User: The target is a DUF1330 domain-containing protein from Phycisphaerales, and the binder is a nanobody. Residues are numbered sequentially along each chain shown.
Target sequence: MTQSRFELLVGLHVTDQDVYATYRKMMMPILEKYKGSFTYDFAVDQNFTSGAEHPINRLFVITFPDEQGRSQFFNDPDYKQVREKWFNPAVAGATIISSWITT
Starting binder sequence: QVQLQESGGGLVQAGDSLRLSCTTSGSTSSIKAMGWFRQAPGEEREFGASISKGGSTNYADSVKGRFTISRDNAKNTVYLQMNSLKAEDTAVYYCAANFYYSNVYAEDYDYWGQGTQVTVSS

Predicted starting complex, target first:
Amino acid sequence: MTQSRFELLVGLHVTDQDVYATYRKMMMPILEKYKGSFTYDFAVDQNFTSGAEHPINRLFVITFPDEQGRSQFFNDPDYKQVREKWFNPAVAGATIISSWITT
Amino acid sequence: QVQLQESGGGLVQAGDSLRLSCTTSGSTSSIKAMGWFRQAPGEEREFGASISKGGSTNYADSVKGRFTISRDNAKNTVYLQMNSLKAEDTAVYYCAANFYYSNVYAEDYDYWGQGTQVTVSS
Repeated sequence: MTQSRFELLVGLHVTDQDVYATYRKMMMPILEKYKGSFTYDFAVDQNFTSGAEHPINRLFVITFPDEQGRSQFFNDPDYKQVREKWFNPAVAGATIISSWITT
Repeated sequence: QVQLQESGGGLVQAGDSLRLSCTTSGSTSSIKAMGWFRQAPGEEREFGASISKGGSTNYADSVKGRFTISRDNAKNTVYLQMNSLKAEDTAVYYCAANFYYSNVYAEDYDYWGQGTQVTVSS
């Protein structure tokens, strides 16, 4: 048995690692409320080839039950406060590299 | 702290062209991307096109080849050139801005204009 998941590969330019770590701590309970999770999460040392308009030093796959679940997470008022306080100051660039459905 | 003003909407016939403009003001230096979304009556707001600060563009399949997004940084203005218009292009067109790159999701845009009506009669 498998459940379909909507997944996104995201590359970030994190400029304040401590603030970003706090973002992850504060957002996790909210992400879990919408059945989201991280399936891969990496520090990136070098960008040899990249299509992003910023460096990527953090690369992850975030997953949701479906695309609507992602939208509900991003629209959550508590998440918006966490994003403004902790994500926005820590991250100078974010690129959604790709998204897909896993069955 | 960022304000967006759309203009250029109107009533046109199928096959016509129309250019929308979106002028930004306020704290514009933090904007990483601008986009155009549209909403037909009874429908959800849908992605049309986006342009990054670096000039990279993205288009919905439904408009690709017919619409062109461009920007004039000196005027703080983004344009949507709409060619070969169809009745199904009838919608309110919204300009949006975000502090992230390359995004088709409306909920990720922080600032929105009030919209401009485009009506395409057949």
All structures and binding outcomes here are computed, with no laboratory affinity measurements behind them. The first round makes Gly54Asp + Tyr101Val, in CDR2 and CDR3 of the binder. I would be grateful to learn whether this variant is expected to keep, gain or lose binding to the target.

Expert: Likely to lose binding, so the starting design remains the baseline. In that design, binder Tyr101 packs on target Glu53, His54 and Gly93, and its backbone pairs with the backbone of Ala94. Binder Gly54 hardly meets Glu53. The variant's modelled placement is too uncertain to read new contacts from. Valine is smaller and has no aromatic ring, so it probably fills Tyr101's place poorly, but Asp54 also puts a negative charge near Glu53, and the two effects can't be separated.

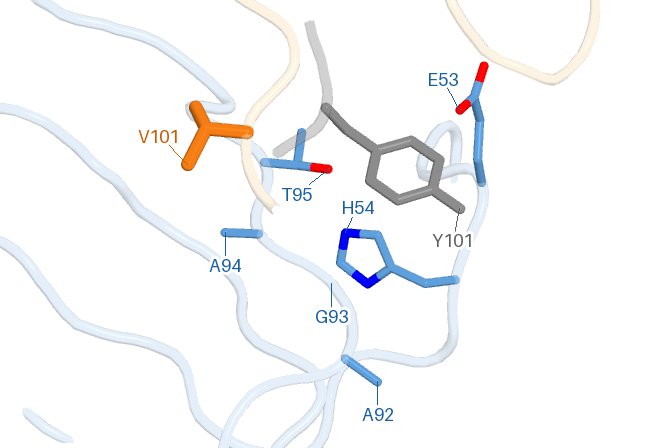
Close-up of Tyr101Val in the binder, with the old side chain gray, the new one orange, and target residues Glu53, His54, Ala92, Gly93, Ala94 and Thr95 blue. In every panel, a dashed line is a polar contact in that particular model; the description keeps to bonds found in a majority of the models.

User: The next round tries Ser56Arg + Asp108Leu, again in CDR2 and CDR3. Which direction does the predicted affinity for the target move?

Expert: Upward, and both mutations enter the baseline. Ser56 hydrogen-bonds to target Glu53; Arg56 packs on Glu53 instead, and its side chain hydrogen-bonds to the backbone of Gly51. Asp108 has a salt bridge with target Arg70 and packs on Phe74; Leu108 gives up the salt bridge and keeps the Phe74 contact. A positive charge beside Glu53 and a greasy side chain against Phe74 both make chemical sense, though the round doesn't show how much each contributes.

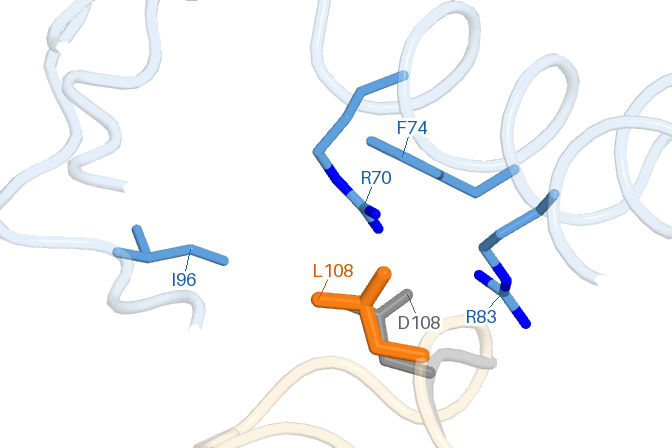
Close-up of Asp108Leu in the binder, with target residues Arg70, Phe74, Arg83 and Ile96.

User: True or false: Ser52His + Tyr105His would cost the binder some of its predicted binding to the target.

Expert: True, and the predicted loss is large; the baseline stands. There, Ser52 in CDR2 hydrogen-bonds to target Glu53, while Tyr105 in CDR3 packs on Leu8, Arg70 and Ile96 and hydrogen-bonds to Ser99. With both histidines the model gives no dependable placement, so their contacts are unknown. Histidine is more polar than tyrosine and probably suits the greasy surface of Leu8 and Ile96 less well, but Ser52His may share the blame.

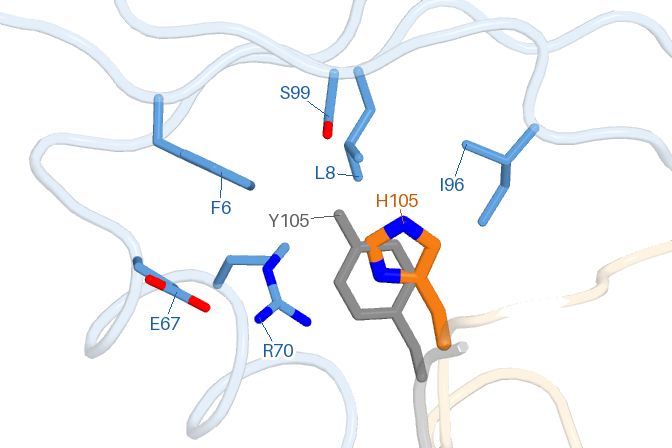
Close-up of Tyr105His in the binder, with target residues Phe6, Leu8, Glu67, Arg70, Ile96 and Ser99.

User: Now Tyr101Leu + Leu108Phe, both in CDR3. I'd like to know whether this variant is expected to keep, gain or lose binding.

Expert: It is expected to lose binding, and neither mutation is kept. Baseline Tyr101 packs on target Glu53, His54 and Gly93, and Leu108 packs on Phe74. The variant has no trustworthy modelled pose. Leucine lacks tyrosine's ring and hydroxyl, which may matter beside the polar Glu53 and His54; the larger Phe108 could also fit badly. The pair leaves that open.

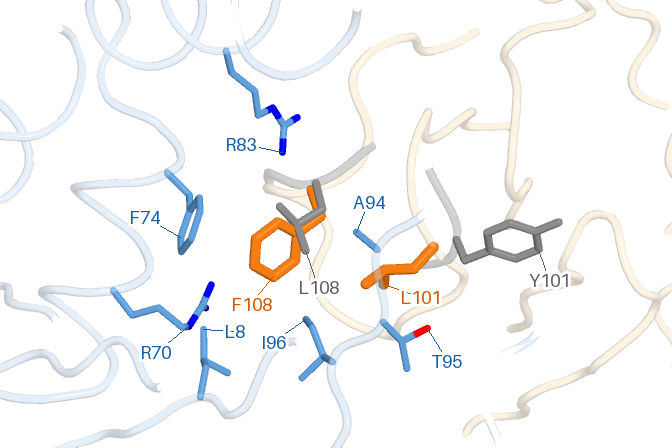
Close-up of Tyr101Leu + Leu108Phe in the binder, with target residues Leu8, Arg70, Phe74, Arg83, Ala94, Thr95 and Ile96.

User: Next comes Tyr100Phe + Tyr105Phe, which removes two hydroxyls from CDR3. Which way does the predicted affinity go?

Expert: Upward, and both phenylalanines join the baseline. Tyr100 packs on target Phe87 and Ala94; Phe100 keeps those contacts and adds Thr95 and Ile96. Tyr105 loses its hydrogen bond to Ser99, but Phe105 still packs on Leu8, Arg70 and Ile96 and now reaches Phe6 and Ser99 too. Binder Phe99, unchanged, also comes to rest on Phe87 and Val91. The likely reason is that ring surface without a hydroxyl suits this largely greasy patch, though the credit belongs to the pair.

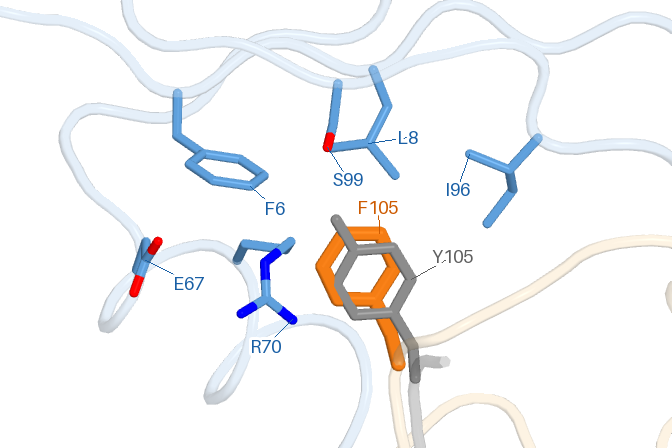
Close-up of Tyr105Phe in the binder, with target residues Phe6, Leu8, Glu67, Arg70, Ile96 and Ser99.

User: True or false: Arg56Ser + Leu108Asp, which restores the starting residues at both positions, would cost the current baseline some of its predicted binding.

Expert: True; a large loss is predicted, and Arg56 and Leu108 stay. Arg56 packs on target Glu53 and hydrogen-bonds to the backbone of Gly51, while Leu108 packs on Phe74. The reverted variant has no reliable pose to compare. The result agrees with the earlier gain from the opposite changes: losing a positive charge near Glu53 and a greasy contact at Phe74 probably hurts, in unknown proportion.

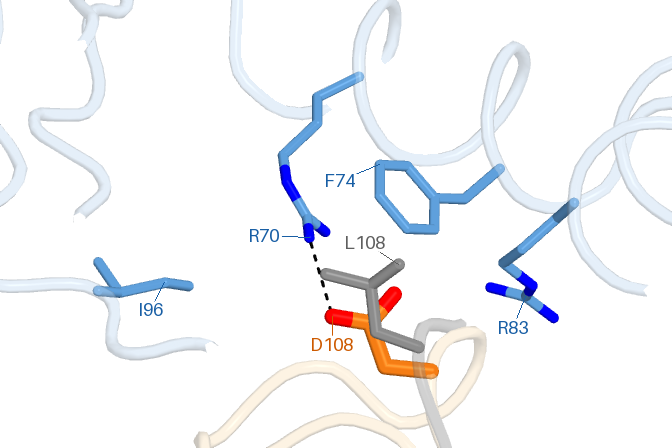
Close-up of Leu108Asp in the binder, with target residues Arg70, Phe74, Arg83 and Ile96.

User: This round makes Phe99Tyr + Asn103Leu in CDR3. Is the variant expected to keep, gain or lose binding?

Expert: Lose it, according to the prediction, so the baseline is unchanged. Phe99 packs on target Phe87, Asn88 and Val91, and Asn103 packs on Ile96. In the variant, neither Tyr99 nor Leu103 holds a lasting contact with the target. Nearby, the backbone pairing between binder Ser102 and target Ile96 also disappears. The added hydroxyl or the bulkier Leu103 may disturb how the loop sits, but the contacts don't say which.

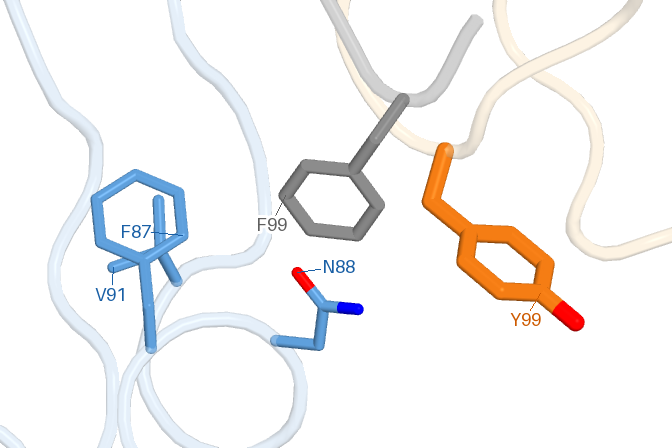
Close-up of Phe99Tyr in the binder, with target residues Phe87, Asn88 and Val91.

User: Tyr101Thr is tried alone. In which direction does the predicted affinity move?

Expert: Downward, and Tyr101 is retained. Thr101 keeps the backbone pairing with target Ala94 and even adds a side-chain hydrogen bond to that residue's backbone. What goes is Tyr101's packing on Glu53, His54 and Gly93, and binder Arg56 stops packing on Glu53 as well. With only one mutation, the inference is firmer: the small threonine can't replace the broad surface of tyrosine, and its extra hydrogen bond doesn't make up for that.

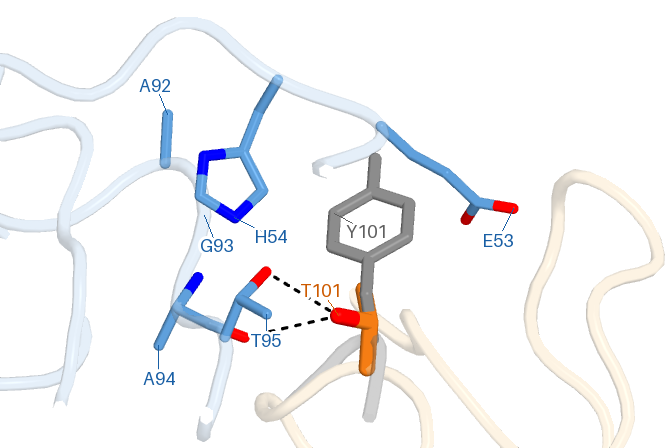
Close-up of Tyr101Thr in the binder, with target residues Glu53, His54, Ala92, Gly93, Ala94 and Thr95.

User: True or false: Ser52Ala + Phe99Leu would cost the binder some of its predicted binding.

Expert: True, binding is predicted to weaken, and both mutations are dropped. Ala52 can't make Ser52's side-chain hydrogen bond to target Glu53. Leu99 only grazes Asn88, where Phe99 packed on Phe87, Asn88 and Val91. Binder Phe100 shifts towards Asn88 and Val91 but leaves Thr95 and Ile96. A lost polar contact and a lost ring probably both count, though their shares are unknown.

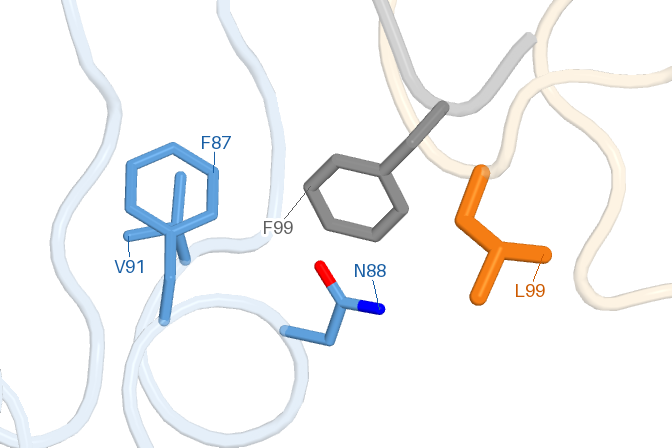
Close-up of Phe99Leu in the binder, with target residues Phe87, Asn88 and Val91.

User: What about Ser52Thr + Glu107Arg? I'd like to learn whether it should keep, gain or lose binding.

Expert: It should lose binding, and by a large margin in the prediction; the baseline holds. Glu107, in CDR3, has a salt bridge with target Arg70 and packs on Ser71, Phe74 and Asn75. Arg107 would set positive charge against positive charge, a plausible cause of the drop. Ser52Thr changes the residue that hydrogen-bonds to Glu53, so it can't be cleared. The variant's own pose is too doubtful to show contacts.

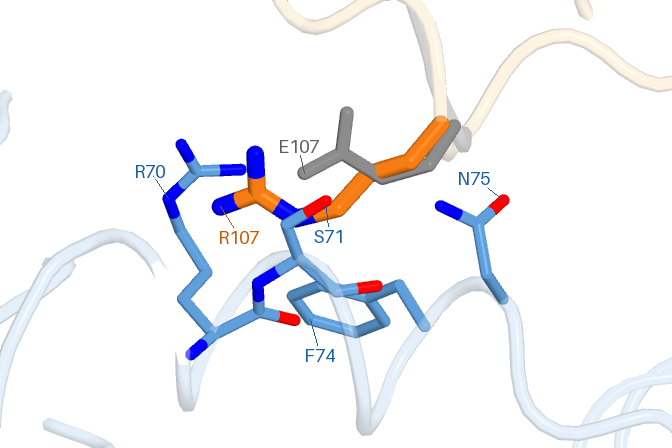
Close-up of Glu107Arg in the binder, laid onto the earlier design's pose, with target residues Arg70, Ser71, Phe74 and Asn75.

User: Glu107Ser is now made by itself. Which direction does the predicted affinity take?

Expert: Downward, so Glu107 stays. Ser107 still hydrogen-bonds to target Arg70, but the salt bridge is gone, along with the packing on Ser71, Phe74 and Asn75. Binder Phe99 also loses its contacts with Phe87 and Val91. Serine is short and uncharged, so it probably makes a weaker partner for Arg70 than glutamate does.

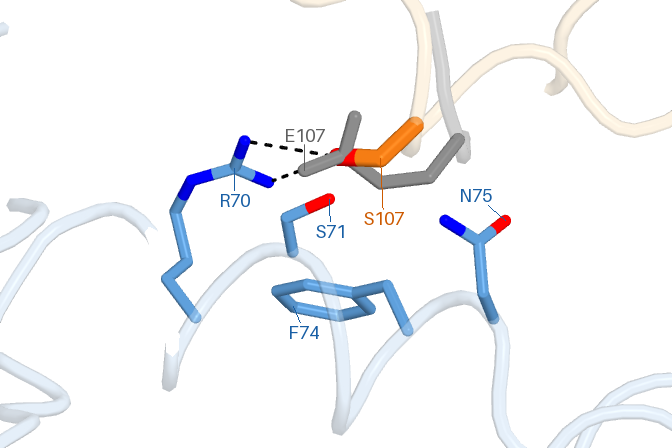
Close-up of Glu107Ser in the binder, with target residues Arg70, Ser71, Phe74 and Asn75.

User: True or false: Phe99Arg, a single mutation in CDR3, would cost the binder some of its predicted binding.

Expert: False; a large gain is predicted, and Arg99 enters the baseline. This isn't obvious from the contacts. Phe99 packs on target Phe87, Asn88 and Val91, whereas Arg99 packs on Asn88 alone. Elsewhere, binder Leu108 now also packs on Arg83. A long, charged side chain may be more at ease than a greasy ring beside polar Asn88, but the contact changes alone don't account for so large an effect.

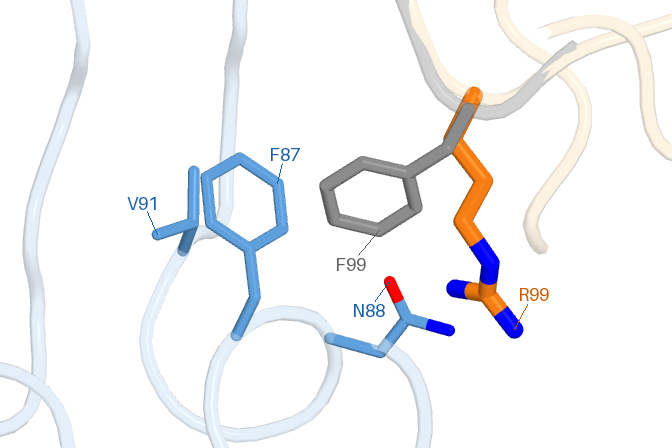
Close-up of Phe99Arg in the binder, with target residues Phe87, Asn88 and Val91.

User: Leu108Ile follows, also alone. Is it expected to keep, gain or lose binding?

Expert: Lose it, with a large predicted drop, so Leu108 remains. Both side chains pack on target Phe74, but Ile108 lacks Leu108's contact with Arg83. The two residues are equally greasy and differ in where they branch, so shape is the probable issue. One missing contact still seems a thin explanation for a drop this large.

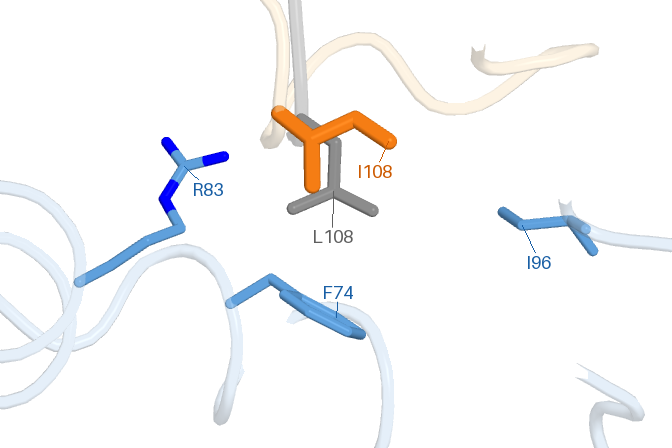
Close-up of Leu108Ile in the binder, with target residues Phe74, Arg83 and Ile96.

User: The next mutations are Phe105Tyr + Leu108Asp, bringing back two starting residues. Which way does the predicted affinity move?

Expert: Downward, and far; the baseline keeps Phe105 and Leu108. The variant does gain polar contacts: Tyr105 hydrogen-bonds to target Glu67, Asp108 forms a salt bridge with Arg70, and binder Arg99 forms one with Glu84. Against that, residue 105 no longer packs on Phe6, Leu8 or Ser99, and residue 108 leaves Phe74 and Arg83. The greasy packing seems worth more here than the added polar bonds, though the two mutations can't be weighed separately.

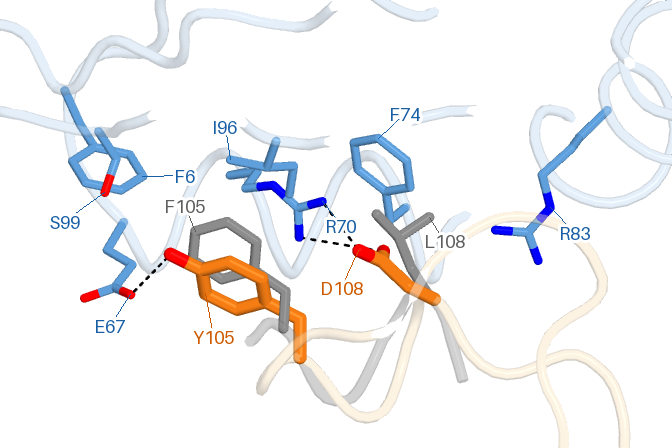
Close-up of Phe105Tyr + Leu108Asp in the binder, with target residues Phe6, Glu67, Arg70, Phe74, Arg83, Ile96 and Ser99.

User: True or false: Arg56Lys + Phe100Trp would cost the binder some of its predicted binding.

Expert: False; binding is predicted to improve, and both mutations are carried forward. Lys56 keeps the side-chain hydrogen bond to the backbone of target Gly51 and also packs on Glu53. Trp100 holds all of Phe100's contacts, with Phe87, Ala94, Thr95 and Ile96, and adds Val10. Tryptophan's larger ring system probably covers more of this surface, while lysine preserves the positive charge; the gain belongs to the two together.

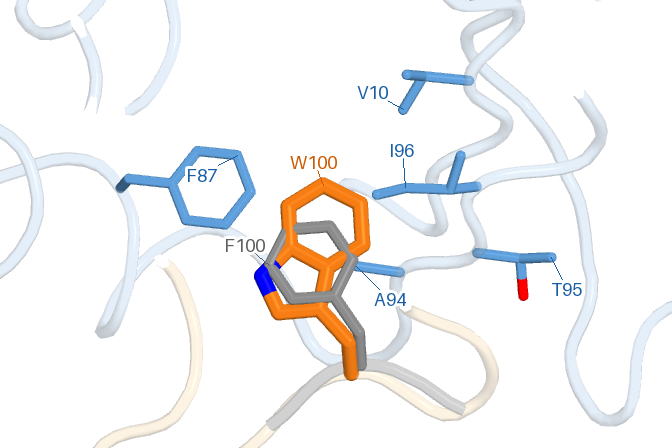
Close-up of Phe100Trp in the binder, with target residues Val10, Phe87, Ala94, Thr95 and Ile96.

User: Now Trp100Ile + Leu108Tyr. Would this variant be expected to keep, gain or lose binding?

Expert: Lose it, and heavily, by the prediction; the baseline stays put. Ile100 packs only on target Ala94, giving up Val10, Phe87, Thr95 and Ile96. Tyr108 keeps Phe74 and picks up Ile96 but drops Arg83. Binder Arg99 also loses its hydrogen bonds to Asn88. Isoleucine is much smaller than tryptophan and has no ring, which probably explains the bare patch around residue 100, while Tyr108 may add to the damage.

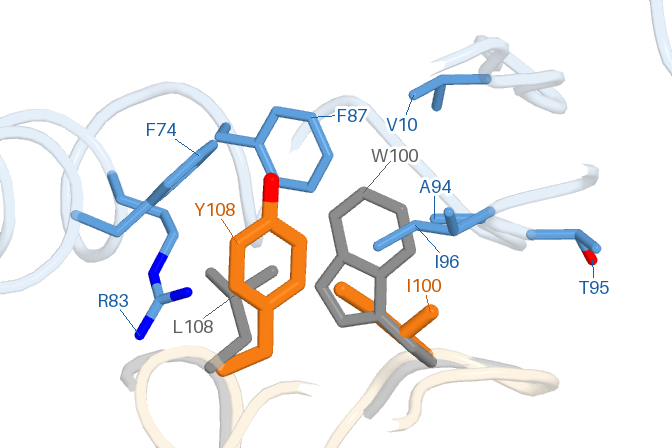
Close-up of Trp100Ile + Leu108Tyr in the binder, with target residues Val10, Phe74, Arg83, Phe87, Ala94, Thr95 and Ile96.

User: This round makes Arg99Ala + Glu107Asn. In which direction does the predicted affinity go?

Expert: Sharply downward, so neither mutation is kept. Baseline Arg99 packs on target Asn88 and hydrogen-bonds to both its side chain and its backbone; Ala99 has no lasting contact. Asn107 still hydrogen-bonds to Arg70 and Ser71 and packs on Phe74 and Asn75, but it has no charge with which to form Glu107's salt bridge to Arg70. Both losses are plausible causes, and the pair doesn't rank them.

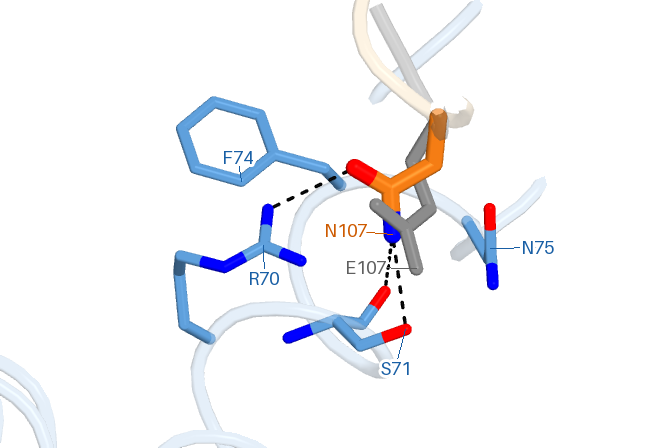
Close-up of Glu107Asn in the binder, with target residues Arg70, Ser71, Phe74 and Asn75.

User: True or false: Trp100Phe + Phe105Glu would cost the binder some of its predicted binding.

Expert: True, and the predicted loss is large; Trp100 and Phe105 stay. Phe105 packs on target Phe6, Leu8, Arg70 and Ile96, and Trp100 on Val10, Phe87, Ala94, Thr95 and Ile96. No believable pose emerges for the variant. Phe100 served in an earlier baseline, so suspicion falls more on Glu105, whose charge is a poor match for Phe6, Leu8 and Ile96. That remains an inference, since the mutations came together.

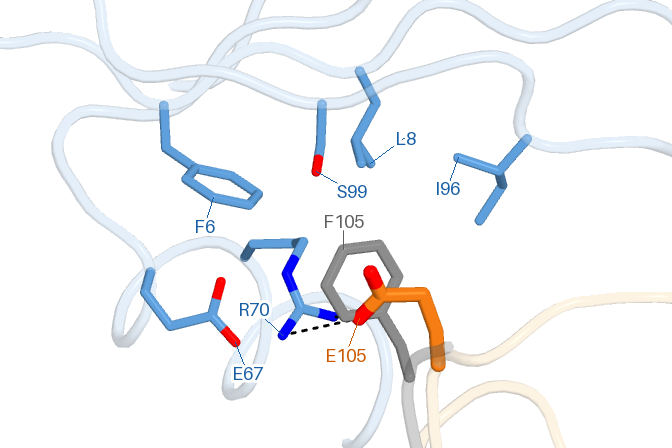
Close-up of Phe105Glu in the binder, with target residues Phe6, Leu8, Glu67, Arg70, Ile96 and Ser99.

User: Which design is the overall best, and what does this target want from a binder?

Expert: The best is the baseline reached with Arg56Lys + Phe100Trp. Relative to the start it carries Ser56Lys, Phe99Arg, Tyr100Trp, Tyr105Phe and Asp108Leu, and its predicted binding is far stronger.
Final binder sequence: QVQLQESGGGLVQAGDSLRLSCTTSGSTSSIKAMGWFRQAPGEEREFGASISKGGKTNYADSVKGRFTISRDNAKNTVYLQMNSLKAEDTAVYYCAANRWYSNVFAELYDYWGQGTQVTVSS

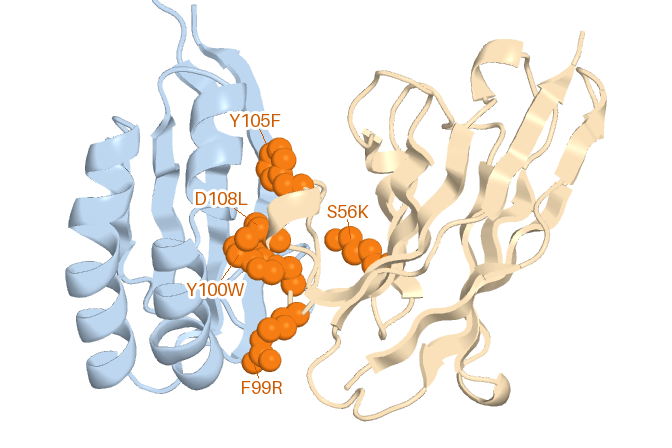
The whole final complex, with the target pale blue, the binder pale orange, and the side chains that differ from the start shown as orange spheres.

User: And the lessons, position by position?

Expert: The predictions favor a CDR3 that lays greasy and aromatic side chains across the target's strands and nearby helices, with charges placed at chosen points. Position 100 wants a broad aromatic ring against Phe87, Ala94 and Ile96; tryptophan is in the best design, and isoleucine did badly in a pair. Position 105 favors phenylalanine on Phe6, Leu8 and Ile96, while histidine, glutamate and a return to tyrosine all sat in losing pairs. Position 108 wants leucine against Phe74 and Arg83. Isoleucine failed there alone; aspartate, phenylalanine and tyrosine failed in company.

Tyrosine at 101 is worth keeping for its packing on Glu53, His54 and Gly93: threonine alone weakened predicted binding, and valine and leucine fared no better in pairs. Glutamate at 107 suits Arg70. Serine alone was worse, and asparagine and arginine were in pairs that lost heavily. Arginine at 99, near Asn88, has the clearest single gain, though its contacts only partly explain it.

In CDR2, a positive side chain at 56 appears to suit Glu53 and the Gly51 backbone, and serine at 52 looks best left alone, but every test of those two positions included a second mutation. The things to avoid are shrinking the aromatic contacts, putting charge into the greasy patch under residue 105, and trading the packing at 108 for a salt bridge. All of this is what the predictions favor; whether any of these designs really binds is unknown.